Client: What surface does this nanobody cover on its target, a putative pre-16S rRNA nuclease from Pseudomonadota?

The target sequence is: MLLAFDFGYQRIGVATGNLLTGTATPLGAMESAGEPPWNLLDRSIEEWRPGRLLVGIPGGAGAADVATGARDFAAALKRRYGLPVVTTDEQLTSRAAESRLREARASGQMTRRVNKGDIDSHAACIIAEQWMGGPA

The starting nanobody is: QVQLQESGGGLVQAGGSLRLSCAASGSIRSPYFLDWDRQAPGKQRELVATIFRSGRTKYADSVKGRFTISRDNAKNTVYLQMNSLKPEDTAVYYCNAYILGESGTFRQYWGQGTQVTVSS

Predicted complex (target, then binder):
């Protein structure tokens, strides 16, 4: 099992990934207030007992500051938990997550409103899926 | 808005039992996990028991075998069954949880506490 993170300075999207099935499950978003939400992260590690952590690194123009923050977050995770941490270059995962949620609502698979935490956690799902060799 | 409300505290003789409840109300998508903590006068707050979203549980060594945490998802309520109570269990008991709210983000919530007093 892994935990995947969509890093942002205001919110961090979280998902589990099951390496046996190749499936990812959104867990919601954690609020960040100037530093990683270590209390909630500690409890997530304790709950899911992941063998690996995964952090998406945003690319593209204008993303350099957030990418630096994401790499710093990945290093902090390694330092705190001593688990393998993989960084992966991802572009437009928030747009892909938003598109998937809009499609799910249009088809009736999801009836509730789409909020920022939904987008963030589904972006983390996409990061996990791509790492595990999920859908093309 | 989410609120946690404890109940079930009181005065009990040593060897007795109490059942604490922590009821969650408001717009809740899903509880992440819930802790029962306690704090005796002049002492630091102590984690007593945890129930995770998966249903897995964890207990402090001082209460293992005597306390049982459980959840009723239909009622959004978590229970702490406390058996074989001892005077050293006297404390204010707090529930707290990280709960996924309407925005899709987790926030931590605390109850106001309920007093448990165990007389010798």
């Amino acid at each position: 099992m892994l935990l995947a993170f969509d890093f942002g300075y205001q919110r961090i999207g979280v998902a589990t990934g099951n390496l046996l099935t190749g499936t990812a499950t959104p867990l919601g978003a954690m609020e960040s207030a100037g530093e990683p939400p270590w209390n909630l992260l500690d409890r997530s590690i304790e709950e899911w007992r992941p063998g690996r952590l995964l952090v998406g690194i945003p690319g593209g123009a204008g993303a350099a500051d957030v990418a630096t923050g994401a790499r710093d977050f990945a290093a902090a995770l390694k330092r705190r938990y001593g688990l393998p941490v993989v960084t992966t270059d991802e572009q437009l995962t928030s747009r892909a997550a938003e598109s998937r949620l809009r499609e799910a609502r249009a088809s009736g698979q999801m009836t509730r409103r789409v909020n920022k935490g939904d987008i963030d956690s589904h972006a983390a799902c996409i990061i996990a899926e791509q790492w595990m060799g999920g859908p093309a | 808005q989410v609120q946690l409300q404890e109940s079930g505290g009181g005065l009990v003789q040593a060897g007795g039992s109490l059942r604490l409840s922590c009821a969650a109300s408001g717009s809740i998508r899903s509880p992440y996990f819930l802790d029962w903590d306690r704090q005796a006068p002049g002492k630091q707050r102590e984690l007593v028991a945890t129930i995770f979203r998966s249903g897995r549980t964890k207990y402090a060594d001082s209460v293992k075998g005597r306390f049982t945490i459980s959840r009723d998802n239909a009622k959004n309520t978590v229970y702490l069954q406390m058996n074989s109570l001892k005077p050293e269990d006297t404390a204010v008991y707090y529930c707290n949880a990280y709960i996924l709210g309407e925005s899709g983000t987790f926030r931590q919530y605390w109850g106001q506490g309920t007093q448990v007093t165990v007389s010798s």

Consultant: It covers a helix bearing target Leu40, Arg43, Glu46 and Glu47, a strand around Ala29, and a patch from Arg112 to Asp118. Numbering is sequential along each chain, without an antibody scheme. All structures and binding changes here are computed predictions, not measurements. Each design is compared with the incumbent, the best one so far.

Client: Does Arg53 to Lys, in CDR2, make a weaker or stronger partner?

Consultant: Apparently neither, by the prediction, so Arg53 stays. Lysine gives up arginine's packing against target Glu47 but keeps the positive charge and the backbone hydrogen bond to that residue, which may be enough.

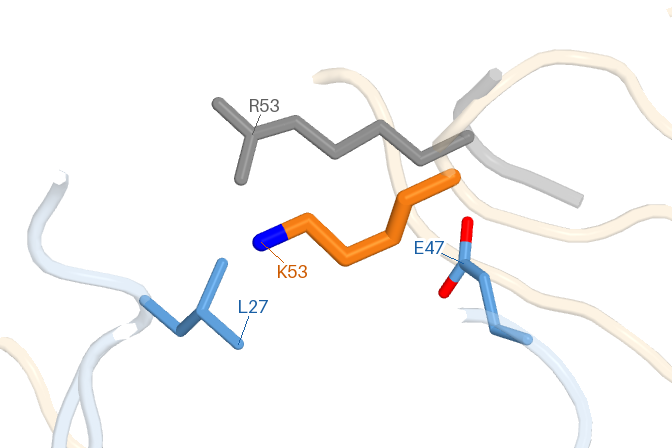
Arg53 to Lys near target Leu27 and Glu47, with the old side chain gray, the new one orange and target residues blue. These views use one predicted model apiece and draw its polar contacts as dashes; some don't hold up in repeat predictions, and the text doesn't count them.

Client: Should Phe52 to Leu, also in CDR2, go into affinity maturation?

Consultant: Yes; it is predicted to boost binding, and joins the incumbent. Phenylalanine rests against target Glu46 and Glu47, while leucine reaches Arg43 too. The smaller, branched side chain probably fits better among the carbon stems of these charged residues. Nearby, binder Ser54 gains a hydrogen bond to Glu47 and binder Arg56 settles against it.

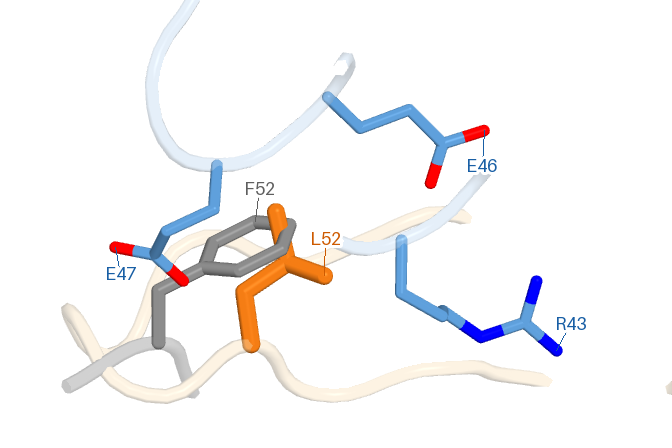
Phe52 to Leu beside target Arg43, Glu46 and Glu47.

Client: Do Phe33 to Tyr in CDR1 and Gly104 to Ser in CDR3 make the binder stickier?

Consultant: Yes, stickier in the model, and both are carried forward. Tyr33 keeps phenylalanine's contacts with target Leu40, Arg43 and Glu47. Ser104 retains the backbone bond to target Ala29, adds hydrogen bonds to Arg112 and Asp118, and nestles against Gly117 and Asp118, though binder Arg29 loses its salt bridge to Asp118. The serine's new bonds are a plausible cause, but neither substitution is isolated.

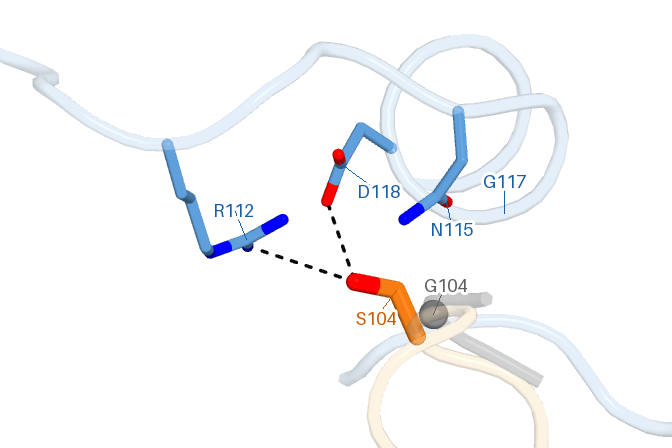
Gly104 to Ser among target Arg112, Asn115, Gly117 and Asp118.

Client: Is Glu102 to Asp with Ser104 to Glu an improvement over the incumbent?

Consultant: No, it's a predicted step backward. Asp102 keeps the backbone bond to target Asn115. Glu104 trades serine's side-chain hydrogen bonds for a salt bridge with target Arg112, but also brings negative charge close to Asp118. Repulsion there may outweigh the gain, although Asp102 could contribute.

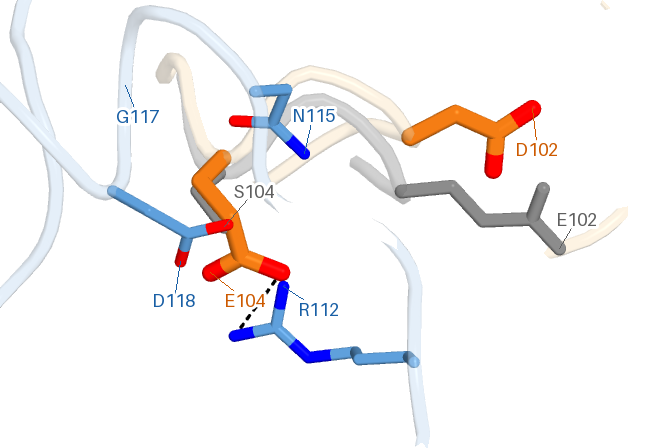
Ser104 to Glu and Glu102 to Asp near target Arg112, Asn115, Gly117 and Asp118.

Client: Sort Tyr33 to Arg with Tyr98 to His: stronger binder, weaker binder or no change?

Consultant: A much weaker predicted binder, with no reliable placement on the target. In the incumbent, Tyr33 lies against target Leu40, Arg43 and Glu47, and CDR3's Tyr98 against Asn39 and Leu40. Arginine would put positive charge near Arg43, and histidine offers less nonpolar surface, but these explanations are inferences.

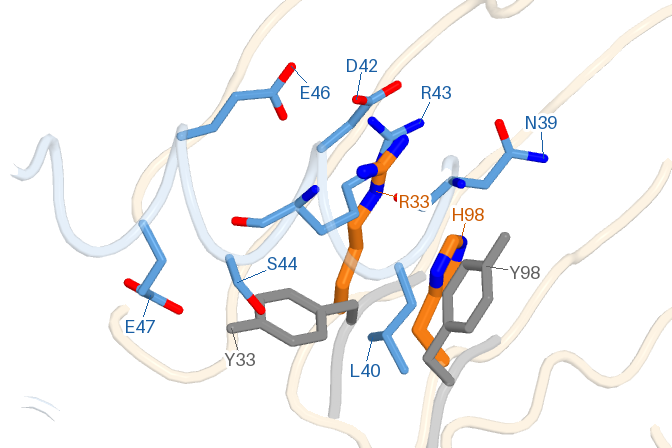
Tyr33 to Arg and Tyr98 to His, laid onto the earlier design's pose, near target Asn39, Leu40, Arg43 and Glu47.

Client: Is a design with Tyr98 to Lys and Ser104 to Asp a weaker or stronger partner?

Consultant: Far weaker, it appears from the model, which cannot settle on a binding arrangement. Lysine would replace a ring with a charged chain beside target Leu40, and aspartate would put an acid where serine bonds to Asp118. Either could be responsible.

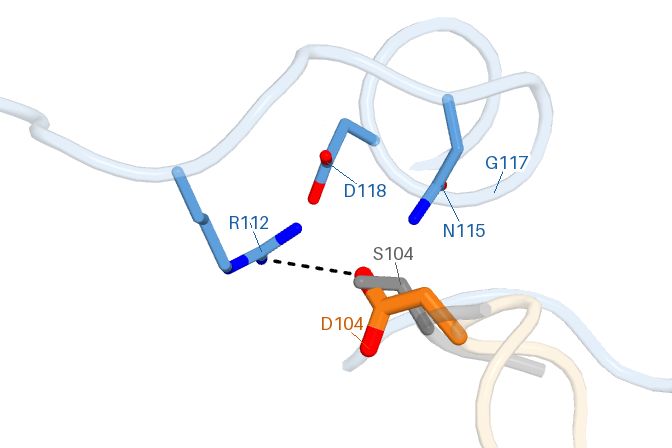
Ser104 to Asp near target Arg112, Asn115, Gly117 and Asp118.

Client: Should Thr105 to Ile, in CDR3, go into the maturation round?

Consultant: It's optional; predicted binding seems unaffected, and the incumbent keeps threonine. Threonine touches target Ala29 and Glu31, whereas isoleucine touches Arg11 and Glu31. Both side chains branch near the backbone, and exchanging one neighbor for another looks like an even trade.

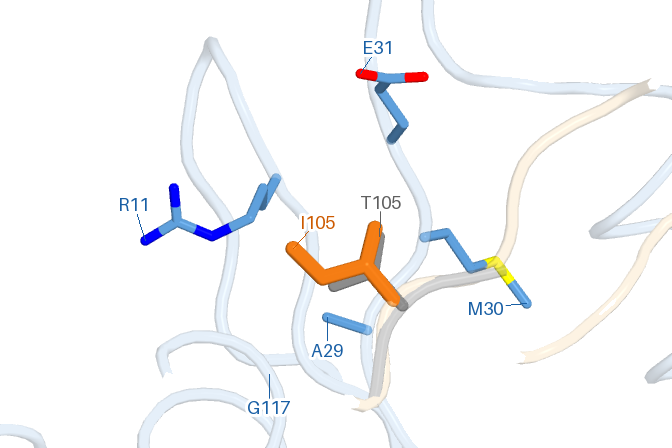
Thr105 to Ile beside target Arg11, Ala29 and Glu31.

Client: Do Tyr33 to Phe, Tyr98 to Leu and Ser104 to Val together make it stickier?

Consultant: No, it is predicted to be much less sticky. Phe33 holds target Leu40 and Arg43 but loses Glu47. Leu98 keeps Asn39 and Leu40 and adds Arg43. Val104 preserves the backbone bond to target Ala29 but cannot make serine's hydrogen bonds to Arg112 and Asp118. A nonpolar group beside those charges may be costly, though the three effects cannot be separated.

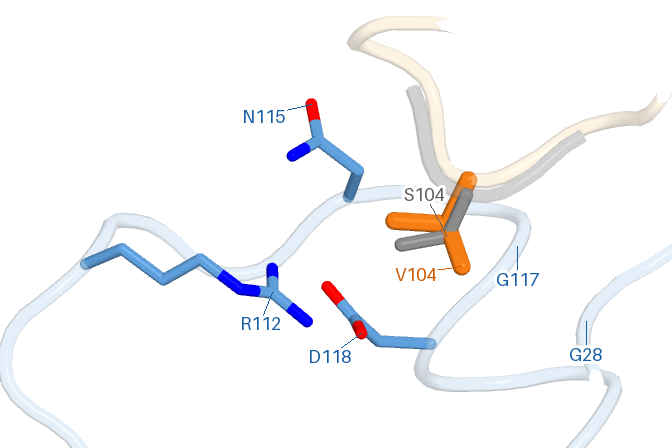
Ser104 to Val near target Arg112, Asn115, Gly117 and Asp118.

Client: Does Thr105 to Arg with Arg107 to Asn improve on the incumbent?

Consultant: No, the prediction is a step backward. Binder Arg107 has a salt bridge with target Glu31, which asparagine only grazes. Arg105 takes over that bridge but loses threonine's contact with Ala29 and sits close to target Arg11. The positive charge seems to have moved to a less comfortable place.

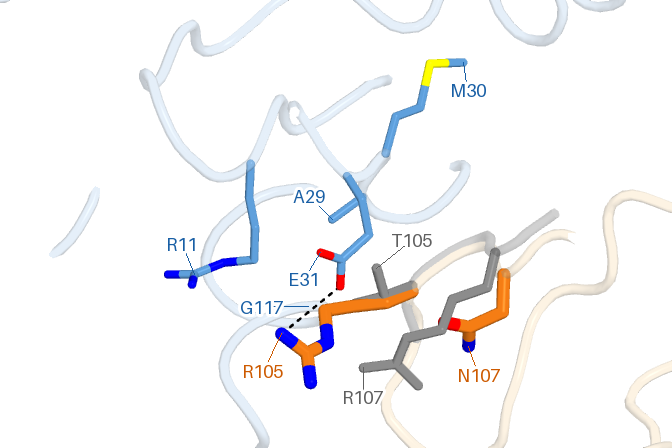
Thr105 to Arg and Arg107 to Asn near target Arg11, Ala29 and Glu31.

Client: Which bin takes Tyr33 to Arg with Leu100 to Tyr: stronger, weaker or unchanged?

Consultant: Much weaker, as modelled, and the complex is too uncertain to read contacts from. CDR3's Leu100 only brushes target Leu27 and Gly28 in the incumbent, and tyrosine might crowd that spot. Arg33 again removes the ring from the target helix, making it a suspect, though it is not tested alone.

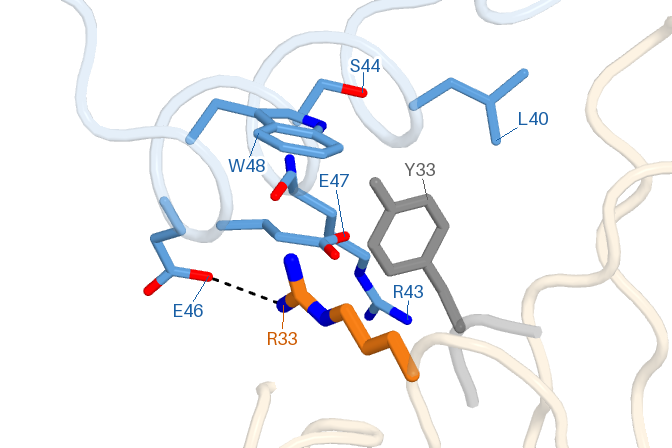
Tyr33 to Arg near target Leu40, Arg43 and Glu47.

Client: Does Tyr33 to Leu alone give a weaker or stronger partner?

Consultant: A far weaker one, the model suggests. Tyrosine spans target Leu40, Arg43 and Glu47, but leucine reaches only Arg43. Being hydrophobic is apparently not enough here; the position seems to need the breadth of a ring.

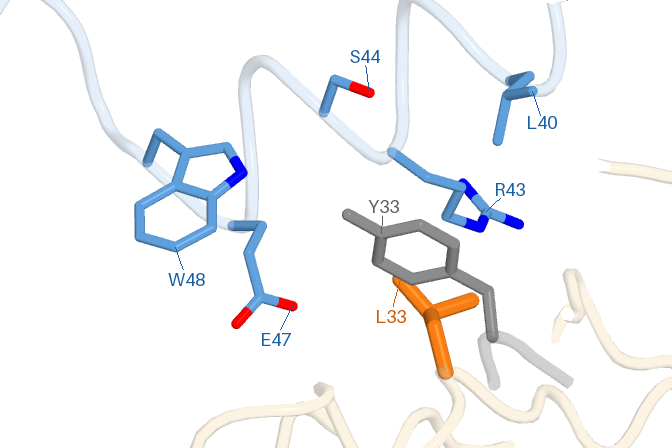
Tyr33 to Leu beside target Leu40, Arg43 and Glu47.

Client: Should Tyr33 to Trp, Leu100 to Ile and Ser104 to Lys go into maturation together?

Consultant: No; the set is predicted to undermine binding. Trp33 keeps target Leu40 and Arg43, adds Ser44 and Trp48, and hydrogen-bonds to Glu47, while Ile100 remains marginal near Leu27. Lys104 loses serine's side-chain hydrogen bonds and brings positive charge close to target Arg112. That might outweigh the larger ring's contacts, so tryptophan's own effect remains open.

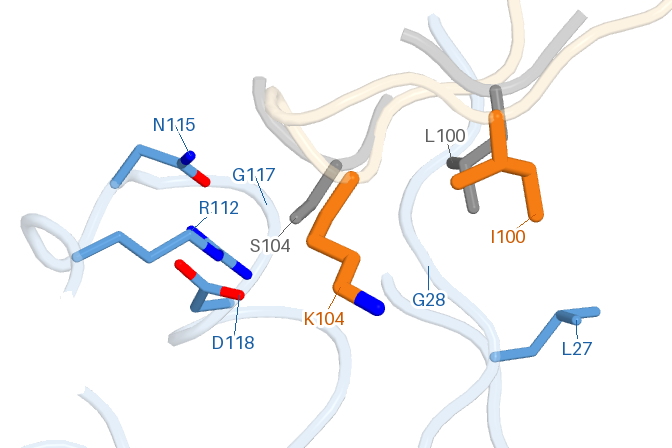
Ser104 to Lys and Leu100 to Ile near target Leu27, Arg112, Gly117 and Asp118.

Client: Does Tyr33 to Arg with Leu52 to Ile make the nanobody stickier?

Consultant: No, far less sticky by the prediction, with no trustworthy bound arrangement. Binder Tyr33 and Leu52 both lean on target Arg43 and Glu47, so this design alters one patch twice. Every design with Arg33 has fared this way, consistent with repulsion from Arg43, although isoleucine's different branching may also matter.

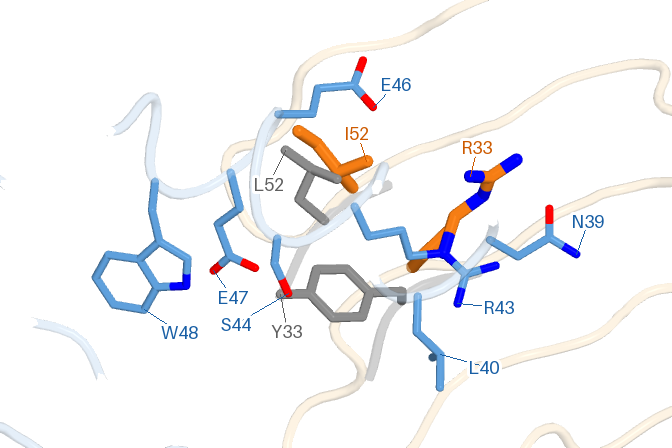
Tyr33 to Arg and Leu52 to Ile near target Leu40, Arg43, Glu46 and Glu47.

Client: Is the combination of Arg53 to Lys, Thr105 to Ile and Phe106 to Ile an improvement?

Consultant: Yes, a predicted improvement, and all three enter the incumbent. Lys53 keeps the backbone bond to target Glu47, and Ile105 shifts from Ala29 to Arg11 while retaining Glu31. Ile106 keeps phenylalanine's contact with Leu40 and backbone bond to Ala29, and adds packing against Met30 and a backbone bond to Glu31.

Elsewhere, binder Arg29 regains its bridge to target Asp118, binder Tyr32 bonds to the backbone of Leu27, and Tyr33 reaches Ser44. The first two substitutions were each neutral earlier, which points toward Ile106, a residue type well suited to strand pairing, but they may act together.

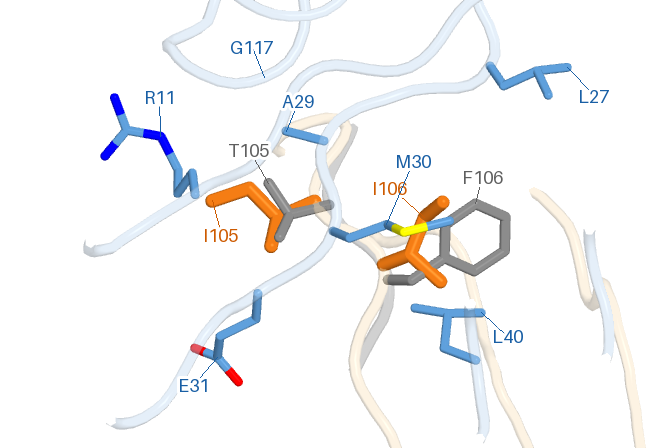
Phe106 to Ile and Thr105 to Ile beside target Arg11, Ala29, Met30, Glu31 and Leu40.

Client: Where does Tyr32 to Trp with Ser103 to Glu fall: stronger, weaker or no change?

Consultant: It's a weaker binder in the prediction. In CDR1, Trp32 lies against target Leu27 and Leu40 but loses tyrosine's hydrogen bond to the Leu27 backbone. Glu103 keeps serine's backbone bond to target Gly117. Binder Tyr33 also loses Ser44, and the Arg29 bridge to Asp118 goes, so the bulkier ring may be displacing CDR1, though Glu103 cannot be excluded.

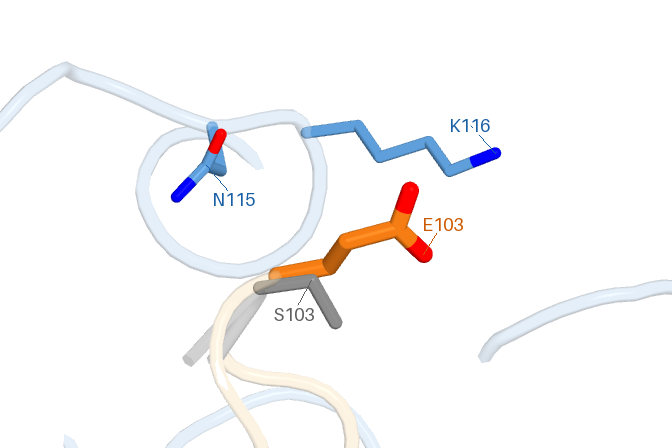
Ser103 to Glu near target Asn115 and Lys116.

Client: Is the Lys53 to Ser design a weaker or stronger partner?

Consultant: Weaker, the prediction indicates. The backbone bond to target Glu47 survives, so the local contacts don't explain it. Farther off, binder Arg29, Tyr32 and Tyr33 lose their links to Asp118, Leu27 and Ser44, respectively. Since arginine and lysine perform alike, a long, positive side chain may help near this acidic patch.

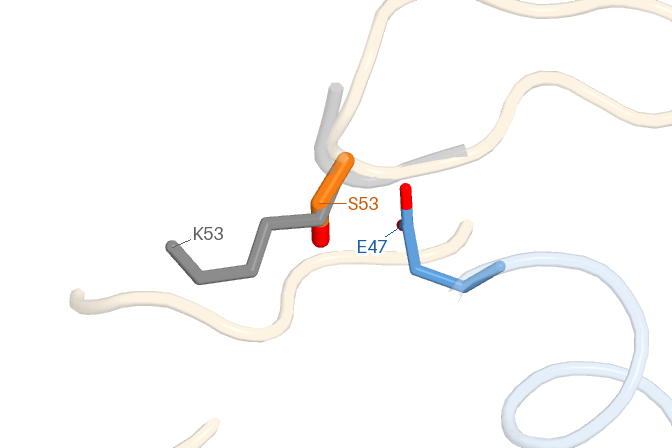
Lys53 to Ser beside target Glu47.

Client: Should Ser103 to Gly and Ser104 to Thr go into maturation?

Consultant: They're optional; computed binding is about the same, and the incumbent stands. Gly103 keeps the backbone bond to target Gly117, which needs no side chain. Thr104 preserves serine's contacts, including the hydrogen bond to Asp118, presumably because it also has a hydroxyl. Binder Arg29 loses its bridge and Glu102 its bond to Asn115, without evident cost.

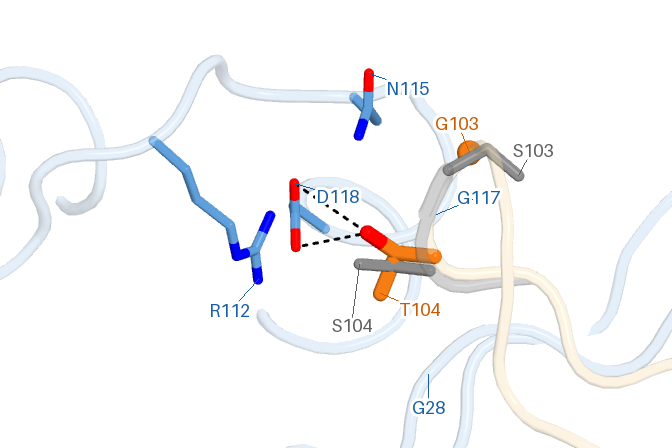
Ser104 to Thr and Ser103 to Gly near target Asn115, Gly117 and Asp118.

Client: Does Leu52 to Met make the binder stickier?

Consultant: No, much less sticky in the model. Leucine touches target Arg43, Glu46 and Glu47, while methionine keeps only Glu46. Binder Thr50 gains a hydrogen bond to Arg43, but Tyr98 loses Asn39 and Ile106 its backbone bond to Glu31. The flexible, unbranched chain probably fills this site less well than leucine or phenylalanine.

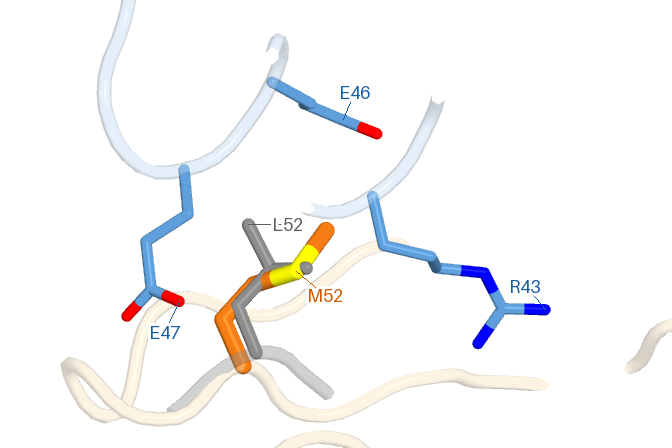
Leu52 to Met beside target Arg43, Glu46 and Glu47.

Client: Which design comes out best overall?

Consultant: The incumbent with Phe33 to Tyr, Phe52 to Leu, Arg53 to Lys, Gly104 to Ser, Thr105 to Ile and Phe106 to Ile. It is predicted to bind far better than the start, with a confidently modelled interface.

Its sequence is: QVQLQESGGGLVQAGGSLRLSCAASGSIRSPYYLDWDRQAPGKQRELVATILKSGRTKYADSVKGRFTISRDNAKNTVYLQMNSLKPEDTAVYYCNAYILGESSIIRQYWGQGTQVTVSS

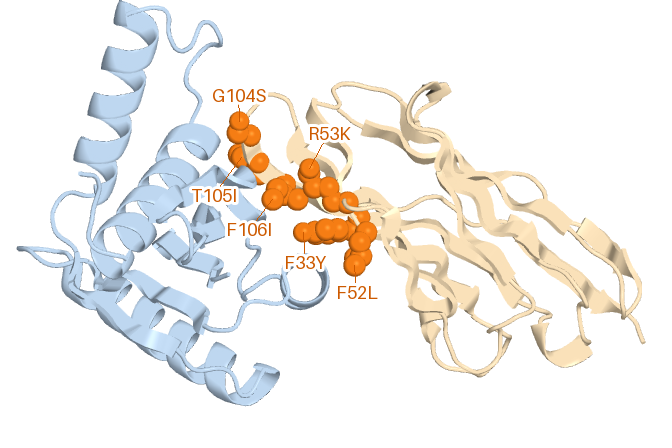
The whole final complex, with the target pale blue, the binder pale orange and side chains that differ from the start as orange spheres.

Client: What does this target want from a binder?

Consultant: Against the target helix, the predictions favor an aromatic ring at binder position 33, leucine at 52 and a long, positive residue at 53. They retain binder Asp35 and Lys58 for salt bridges to target Arg43 and Glu46, and Tyr98 against Leu40. Along the target strand, they favor backbone pairing through binder positions 104 and 106, with isoleucine at 106, threonine or isoleucine at 105, and Arg107 facing Glu31. Beside target Asp118, position 104 does best with a small hydroxyl side chain.

They argue against leucine at 33, methionine at 52 and serine at 53. Less certainly, since these come only in combinations, they disfavor arginine at 33 or 105, tryptophan at 32, replacing Tyr98, and charged residues or valine at 104.